Scientist: The target is a pentapeptide repeat-containing protein from an unclassified Polyangium.

Target sequence: MIAEKVDFSGADLSWGAYTDAFMAGARFDGAKLAHADFSRTDFTGASFRDADLSGADFEHCDLRGADFTGAKLAGARFPGAKLDGVIV

Starting binder: QSKEAVKALKDYFKDDFDKLAKKYGIEGWPLDSEGGIAVFLKNLIQVMDPDDKEVKDVLERVKNYLKEHGFTKLLKALEKLLKAKQ

A model of the two together, with the target as the first chain:
């Protein structure tokens, strides 16, 4: 899936599988992403402001420069993720 | 901060962070960057019992360490997270 700079703000993507995707600069502001599988996805510079990421899987994601301001991260997993420059 | 400074911080608090991660079920938290530490602290502060003296003690020691060793960006992030919890 290729969705660079796409605006998913307010979307409900909970429990979905979005693995091996290219989503650099995508916006997920206020999105429902609980328990989504994002494994191995490029999220460089993406926005998750006020998103619900509870239980989401970011294994091996590139999250450099991503914005998590106001995000819910309880249960989220980040094994092997790149997190340089993230905003919390 | 340099990779060496981040590694020193990680090593200094490794046992504390491991114990708290187990206590609160925090998994898969890479601590090899300031961003990784920031995400770990955000997760911890969101799920911690606000009356847990053990986690409060660790967070106070982390705050003092960040101030003493010039982790200005991470210190500001931690202070913001703690203020939002109250």

Colleague: Every structure and binding effect here is a computed prediction, not a measurement.

Scientist: The binder's Lys80, in helix 4, grazes the target's Thr69 and Val88. Is K80S bad news for predicted binding?

Colleague: No, it's neutral news. Ser80 makes no lasting contact, but the lysine apparently contributed little. The starting design remains the current lead.

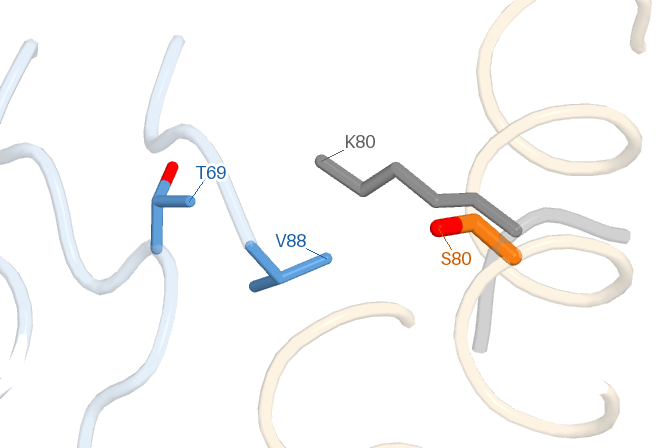
K80S near target Thr69 and Val88, with the old side chain gray, the new one orange and target residues blue. These views use one predicted model apiece and draw its polar contacts as dashes; the discussion ignores those that don't recur across predictions.

Scientist: Binder Gly35, in helix 2, brushes target Leu83 and Val86. Is G35L expected to hurt the interaction?

Colleague: Yes, severely. The mutant has no reliable binding pose. Glycine probably lets the helix sit close to the target, leaving no room for leucine.

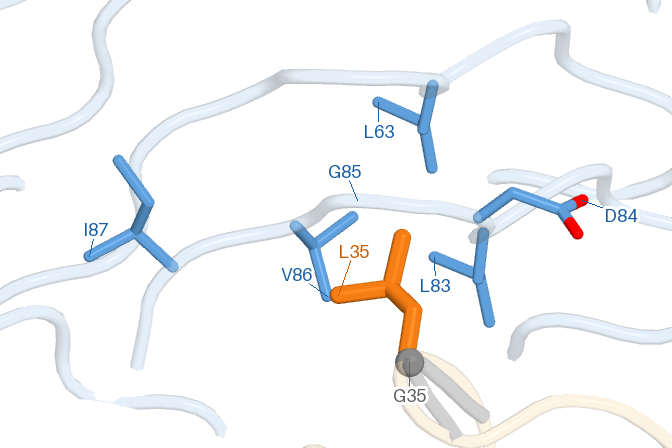
G35L overlaid on the earlier pose, near target Leu83, Gly85 and Val86.

Scientist: Binder loop residue Glu27 lightly touches target Ala76, Arg77 and Phe78, and Ala77 in binder helix 4 skims target Val88. Are E27D and A77L predicted to make it stickier?

Colleague: No, less sticky. Asp27 forms a salt bridge with Arg77 and Leu77 rests against Val88, but binder Lys42 loses its hydrogen bond to Val88's backbone. That may outweigh the gains, though neither mutation can be singled out.

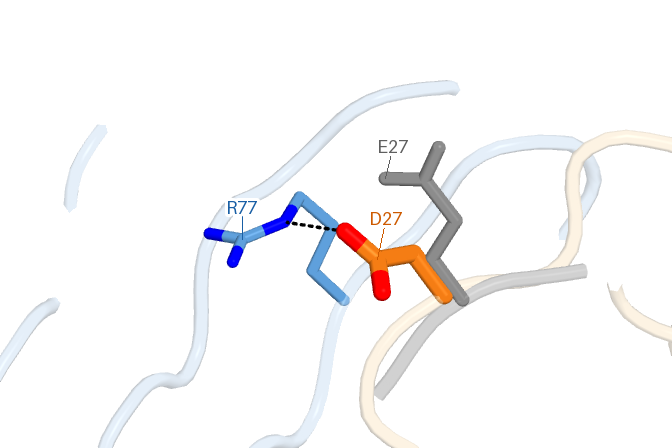
E27D beside target Arg77.

Scientist: Next come F40Y, N43Q and K56L. Binder Phe40 and Lys56 make no steady contact, while Asn43 in helix 2 lies against target Leu73 and hydrogen-bonds to its backbone. True or false: this mutant is predicted to bind less tightly than the current lead.

Colleague: False; it's predicted to bind more tightly and becomes the current lead. Gln43 keeps those contacts, adds a bond to target Ala76's backbone and reaches Phe78. Tyr40 and Leu56 stay off the target. Glutamine's extra length is a plausible explanation, but it isn't tested alone.

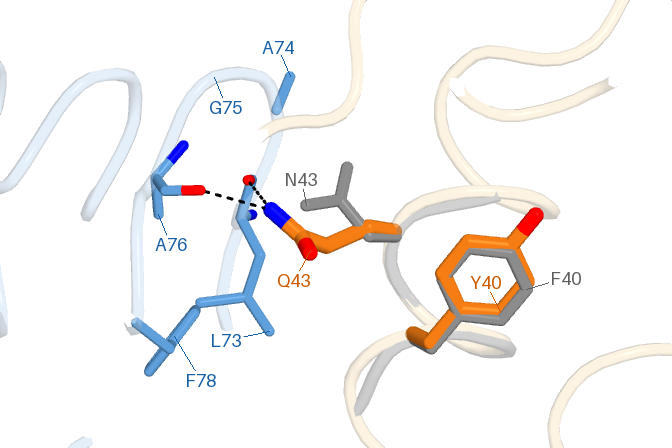
N43Q and F40Y, with target Leu73, Ala76 and Phe78.

Scientist: Binder Pro30 sits against target Phe78 and Leu83. In helix 2, Gln43 bonds to the backbone of target Leu73 and Ala76, and Gln46 to that of Ala71 and Leu73. Are P30K, Q43K and Q46Y bad news?

Colleague: Yes, predicted binding suffers badly, and no dependable pose emerges. Losing both amides could undo the backbone bonds, and Lys30 brings charge to a greasy patch. Any of these might be responsible.

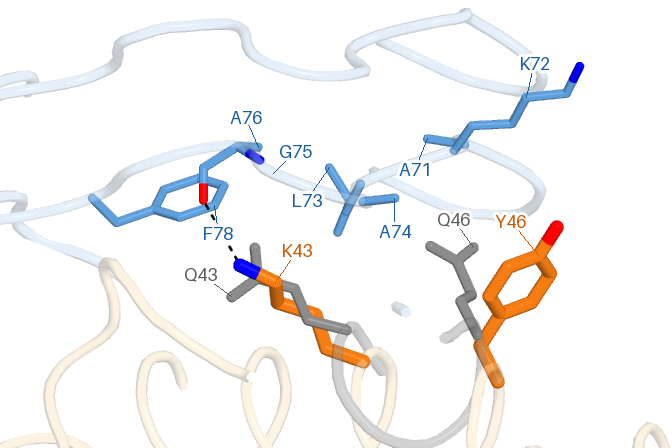
Q43K and Q46Y, with target Ala71, Leu73 and Ala76.

Scientist: Binder Gly35 skims target Leu83 and Val86, and Leu81 in helix 4 leans on target Val88. Would G35N with L81S hurt the interaction?

Colleague: Yes, the predicted loss is large, with no trustworthy pose. Asparagine may crowd position 35 as leucine seems to, although giving up Leu81's hydrophobic contact could also matter.

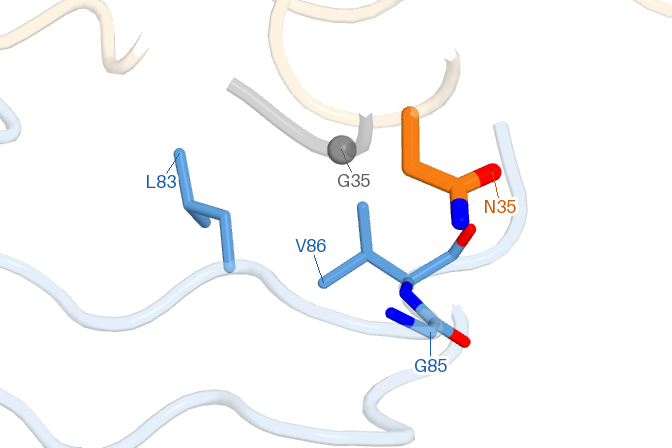
G35N near target Leu83, Gly85 and Val86.

Scientist: In the current lead, binder Glu27 forms a salt bridge with target Arg77, and Pro30 meets Phe78 and Leu83. Are E27L and P30A expected to make it stickier?

Colleague: No, predicted binding is about unchanged, so the current lead stays. Leu27 only brushes target residues 76 to 78, and Ala30 only brushes Phe78, Ala81 and Leu83. Neither the salt bridge nor the proline looks essential here.

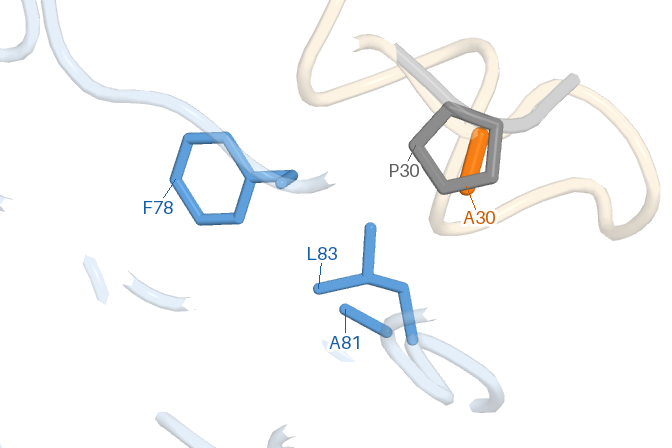
P30A beside target Phe78, Ala81 and Leu83.

Scientist: Binder loop residue Ser33 grazes target Leu83 and Asp84, while Gln46 bonds to the backbone of Ala71 and Leu73. True or false: the S33E, Q46L mutant is predicted to bind less tightly.

Colleague: True, much less tightly by prediction, without a convincing pose. Leucine's side chain cannot hydrogen-bond, and Glu33 might repel Asp84. Their effects can't be separated.

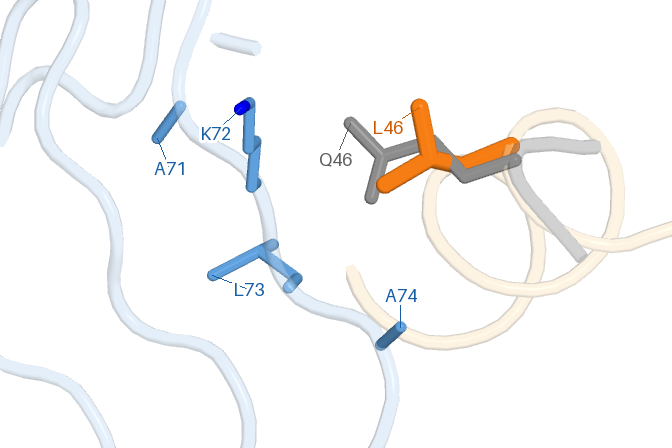
Q46L overlaid on the earlier pose, near target Ala71, Lys72 and Leu73.

Scientist: In binder helix 2, Val39 contacts target Phe78 and Leu83. Lys42 bonds to the backbone of Phe68 and Val88, and lies against both, plus Ala71 and Leu73. Are V39L and K42Q bad news?

Colleague: No, good news: predicted binding rises, and this becomes the current lead. Leu39 extends its reach to target Phe68, Leu73 and Val86. Gln42 bonds to the backbone of Phe68 and Ala71, still touching Leu73 and Val88. Binder Trp29 and Ser33 gain contacts, while Gly28 loses its backbone bond to Phe78. Better hydrophobic filling and a well-placed amide could both contribute.

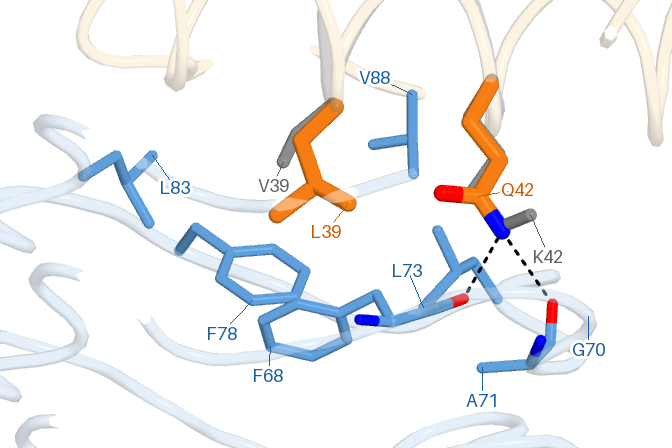
K42Q and V39L among target Phe68, Ala71, Leu73, Phe78 and Leu83.

Scientist: Binder loop residue Trp29 now covers target Phe78 and Leu83, Leu39 fills that hydrophobic patch, and Gln46 holds the backbone of Ala71 and Leu73. Would W29L, L39M and Q46E hurt the interaction?

Colleague: No, it's predicted to stay about the same, and the current lead stands. Leu29 and Met39 keep their predecessors' partners, while binder Pro30 trades Leu83 for Gly80. Glu46 bonds to the backbone of target Leu73 and Ala74 and lies against Lys72. Each replacement seems to preserve enough of the old chemistry.

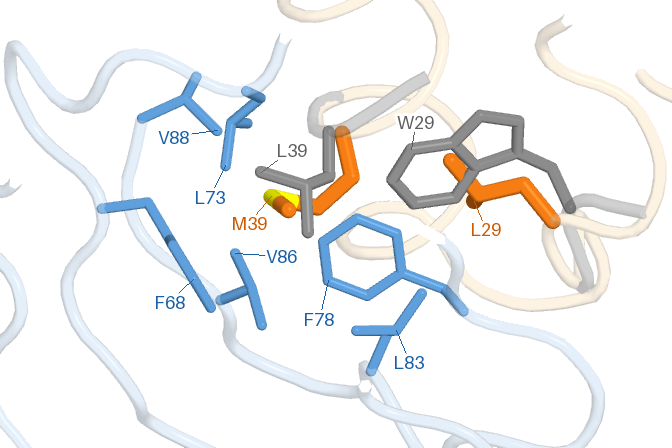
L39M and W29L, with target Phe68, Leu73, Phe78 and Leu83.

Scientist: Binder Gly28 brushes target Phe78 and Pro79, Ser33 touches Asp84, and Leu39 occupies the hydrophobic patch. Are G28N, S33G and L39F predicted to make it stickier?

Colleague: No, far less sticky, and no reliable pose is found. A rigid ring may not fit where leucine and methionine do, or the glycine swaps may reshape the loop.

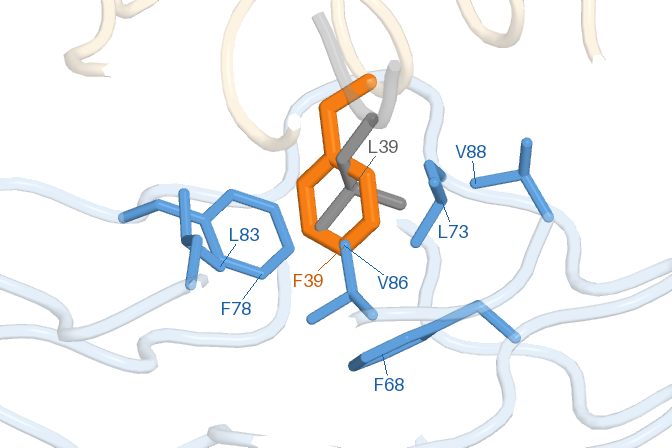
L39F among target Phe68, Leu73, Phe78 and Leu83.

Scientist: The binder's Ala77 just reaches target Val88. True or false: the A77Q mutant is predicted to bind less tightly.

Colleague: True, predicted binding is weaker, even though Gln77 makes fuller contact with Val88. The contacts don't explain that. The earlier mutant containing A77L also fell back, so a small residue may suit this position.

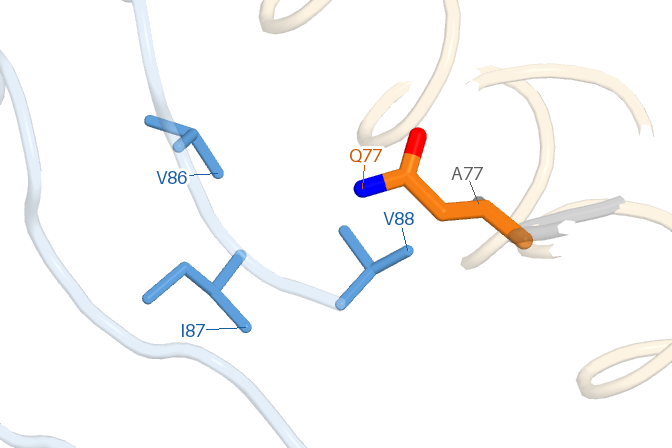
A77Q beside target Val86, Ile87 and Val88.

Scientist: Binder Gln46 still bonds to the backbone of target Ala71 and Leu73. Is Q46I bad news?

Colleague: Yes, predicted binding suffers greatly, and no credible pose remains. This mutation stands alone, so position 46 clearly matters. Isoleucine lacks the polar tip that glutamine and glutamate offer the backbone, and its branching may also fit poorly.

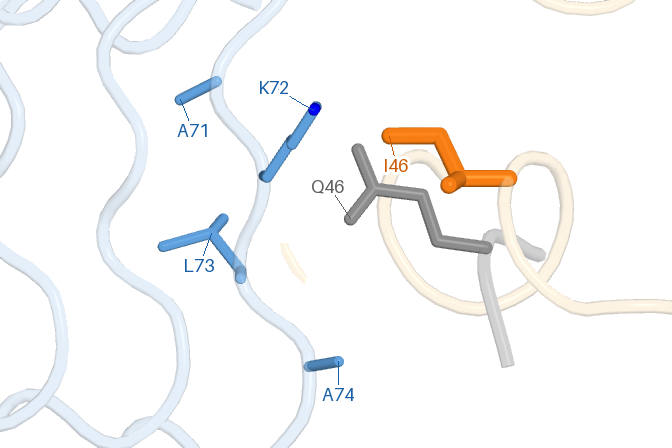
Q46I near target Ala71, Lys72 and Leu73.

Scientist: Binder Trp29 rests on target Phe78 and Leu83. Is W29I expected to hurt the interaction?

Colleague: No, it's predicted to help a great deal, giving a new current lead. Ile29 keeps only Phe78, and binder Pro30 shifts from Leu83 to Gly80. Those contacts don't explain so large a gain. Isoleucine's shape may settle the loop, but smaller size alone may not suffice, since the mutant with Leu29 was neutral.

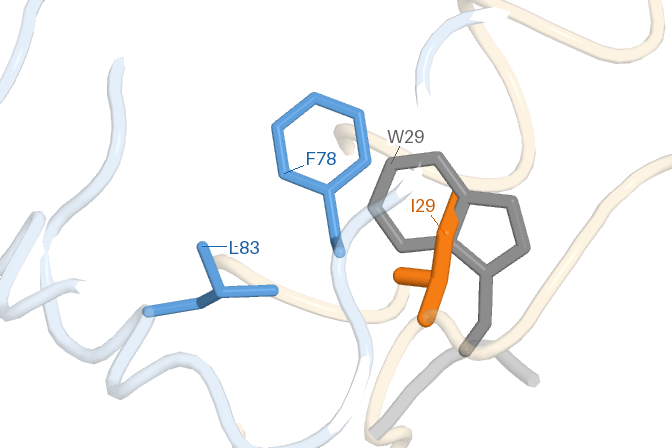
W29I beside target Phe78 and Leu83.

Scientist: Binder Pro30 now meets target Phe78 and Gly80, while Gln43 and Gln46 bond to the backbone at Ala71, Leu73 and Ala76. Are P30F, Q43E and Q46R predicted to make it stickier?

Colleague: No, far less sticky. Phe30 contacts target Pro79 instead, Glu43 bonds to the backbone of Leu73 and Ala74, and Arg46 touches Lys72 without any backbone bond. The binder also loses Glu27's salt bridge, Ser33's contact with Asp84 and Gln42's bond to Ala71. The combination appears to disturb the whole interface.

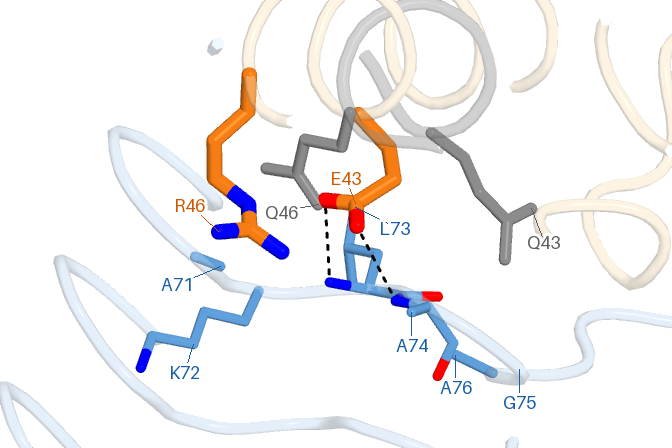
Q43E and Q46R, with target Ala71, Lys72, Leu73 and Ala74.

Scientist: Binder Glu27 forms a salt bridge with target Arg77 and a backbone bond with Phe78, and Ala38 in helix 2 touches Val88. True or false: the E27Q, A38V mutant is predicted to bind less tightly.

Colleague: True, predicted binding drops. Gln27 keeps the backbone bond but trades the salt bridge for a hydrogen bond. Val38 still meets Val88, and binder Pro30 loses Phe78. Since an earlier mutant tolerated losing that charge, crowding by valine is a reasonable suspect, though unproven.

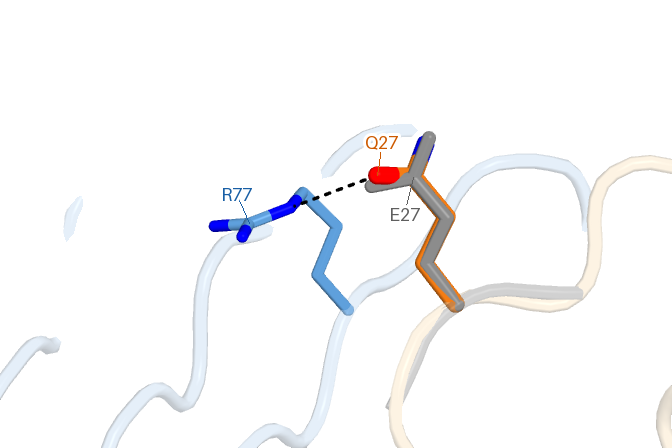
E27Q beside target Arg77.

Scientist: Binder Gln42 bonds to the backbone of target Phe68 and Ala71, Val47 in helix 2 touches Ala74, and Leu81 leans on Val88. Are Q42E, V47E and L81P bad news?

Colleague: Yes, predicted binding suffers. Glu47 adds a bond to target Gly75's backbone, but Glu42 loses its backbone bonds and Pro81 leaves Val88. Binder residues 30, 38 and 39 also shed contacts. Glutamate lacks glutamine's hydrogen-bond donor, and proline may distort helix 4, so both could contribute.

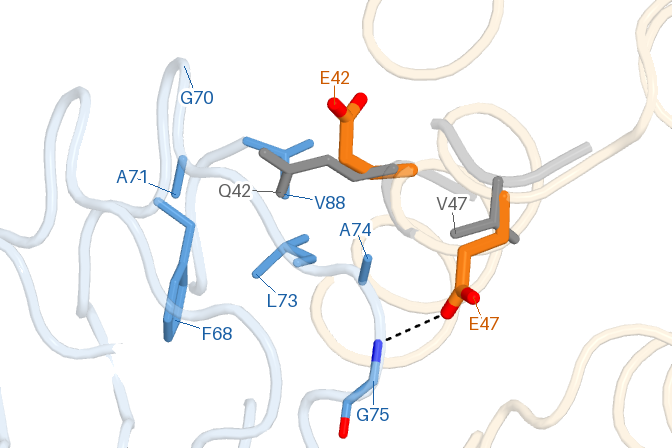
Q42E and V47E, with target Phe68, Ala71, Ala74 and Gly75.

Scientist: Which design comes out best overall?

Colleague: The current lead, carrying W29I, V39L, F40Y, K42Q, N43Q and K56L. It's predicted to bind far better than the starting design, with a confidently modelled interface.

Final binder: QSKEAVKALKDYFKDDFDKLAKKYGIEGIPLDSEGGIALYLQQLIQVMDPDDKEVLDVLERVKNYLKEHGFTKLLKALEKLLKAKQ

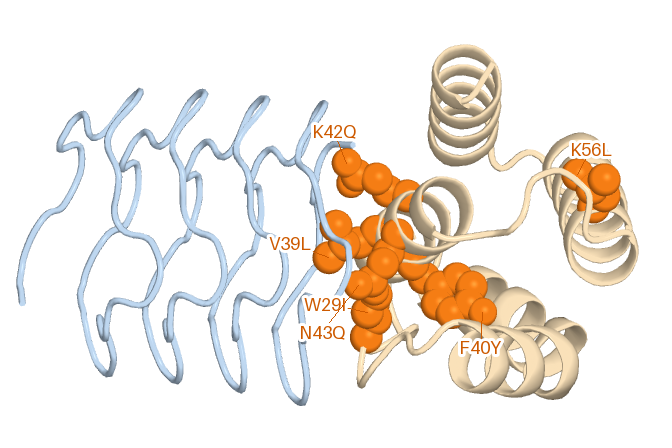
The final complex, with the target pale blue, the binder pale orange and side chains changed from the start as orange spheres.

Scientist: So what does this target want from a binder?

Colleague: The predictions favor polar side chains along its exposed loop backbone, with aliphatic packing alongside. Binder Gln42, Gln43 and Gln46 bond to the backbone of target Phe68, Ala71, Leu73 and Ala76. Leucine at binder position 39, or perhaps methionine, fills the patch of Phe68, Leu73, Phe78 and Leu83, and isoleucine at 29 suits Phe78. Binder Ala38 and Leu81 meet target Val88. Glu27 pairs with Arg77, though that salt bridge may be dispensable.

The predictions also favor keeping glycine at binder position 35 and alanine at 77, and avoiding hydrophobic or bulky replacements at 46. Phenylalanine at 39 and charges at 42 or 43 deserve caution, though the evidence comes from combined mutations. Extra contact alone doesn't guarantee better predicted binding.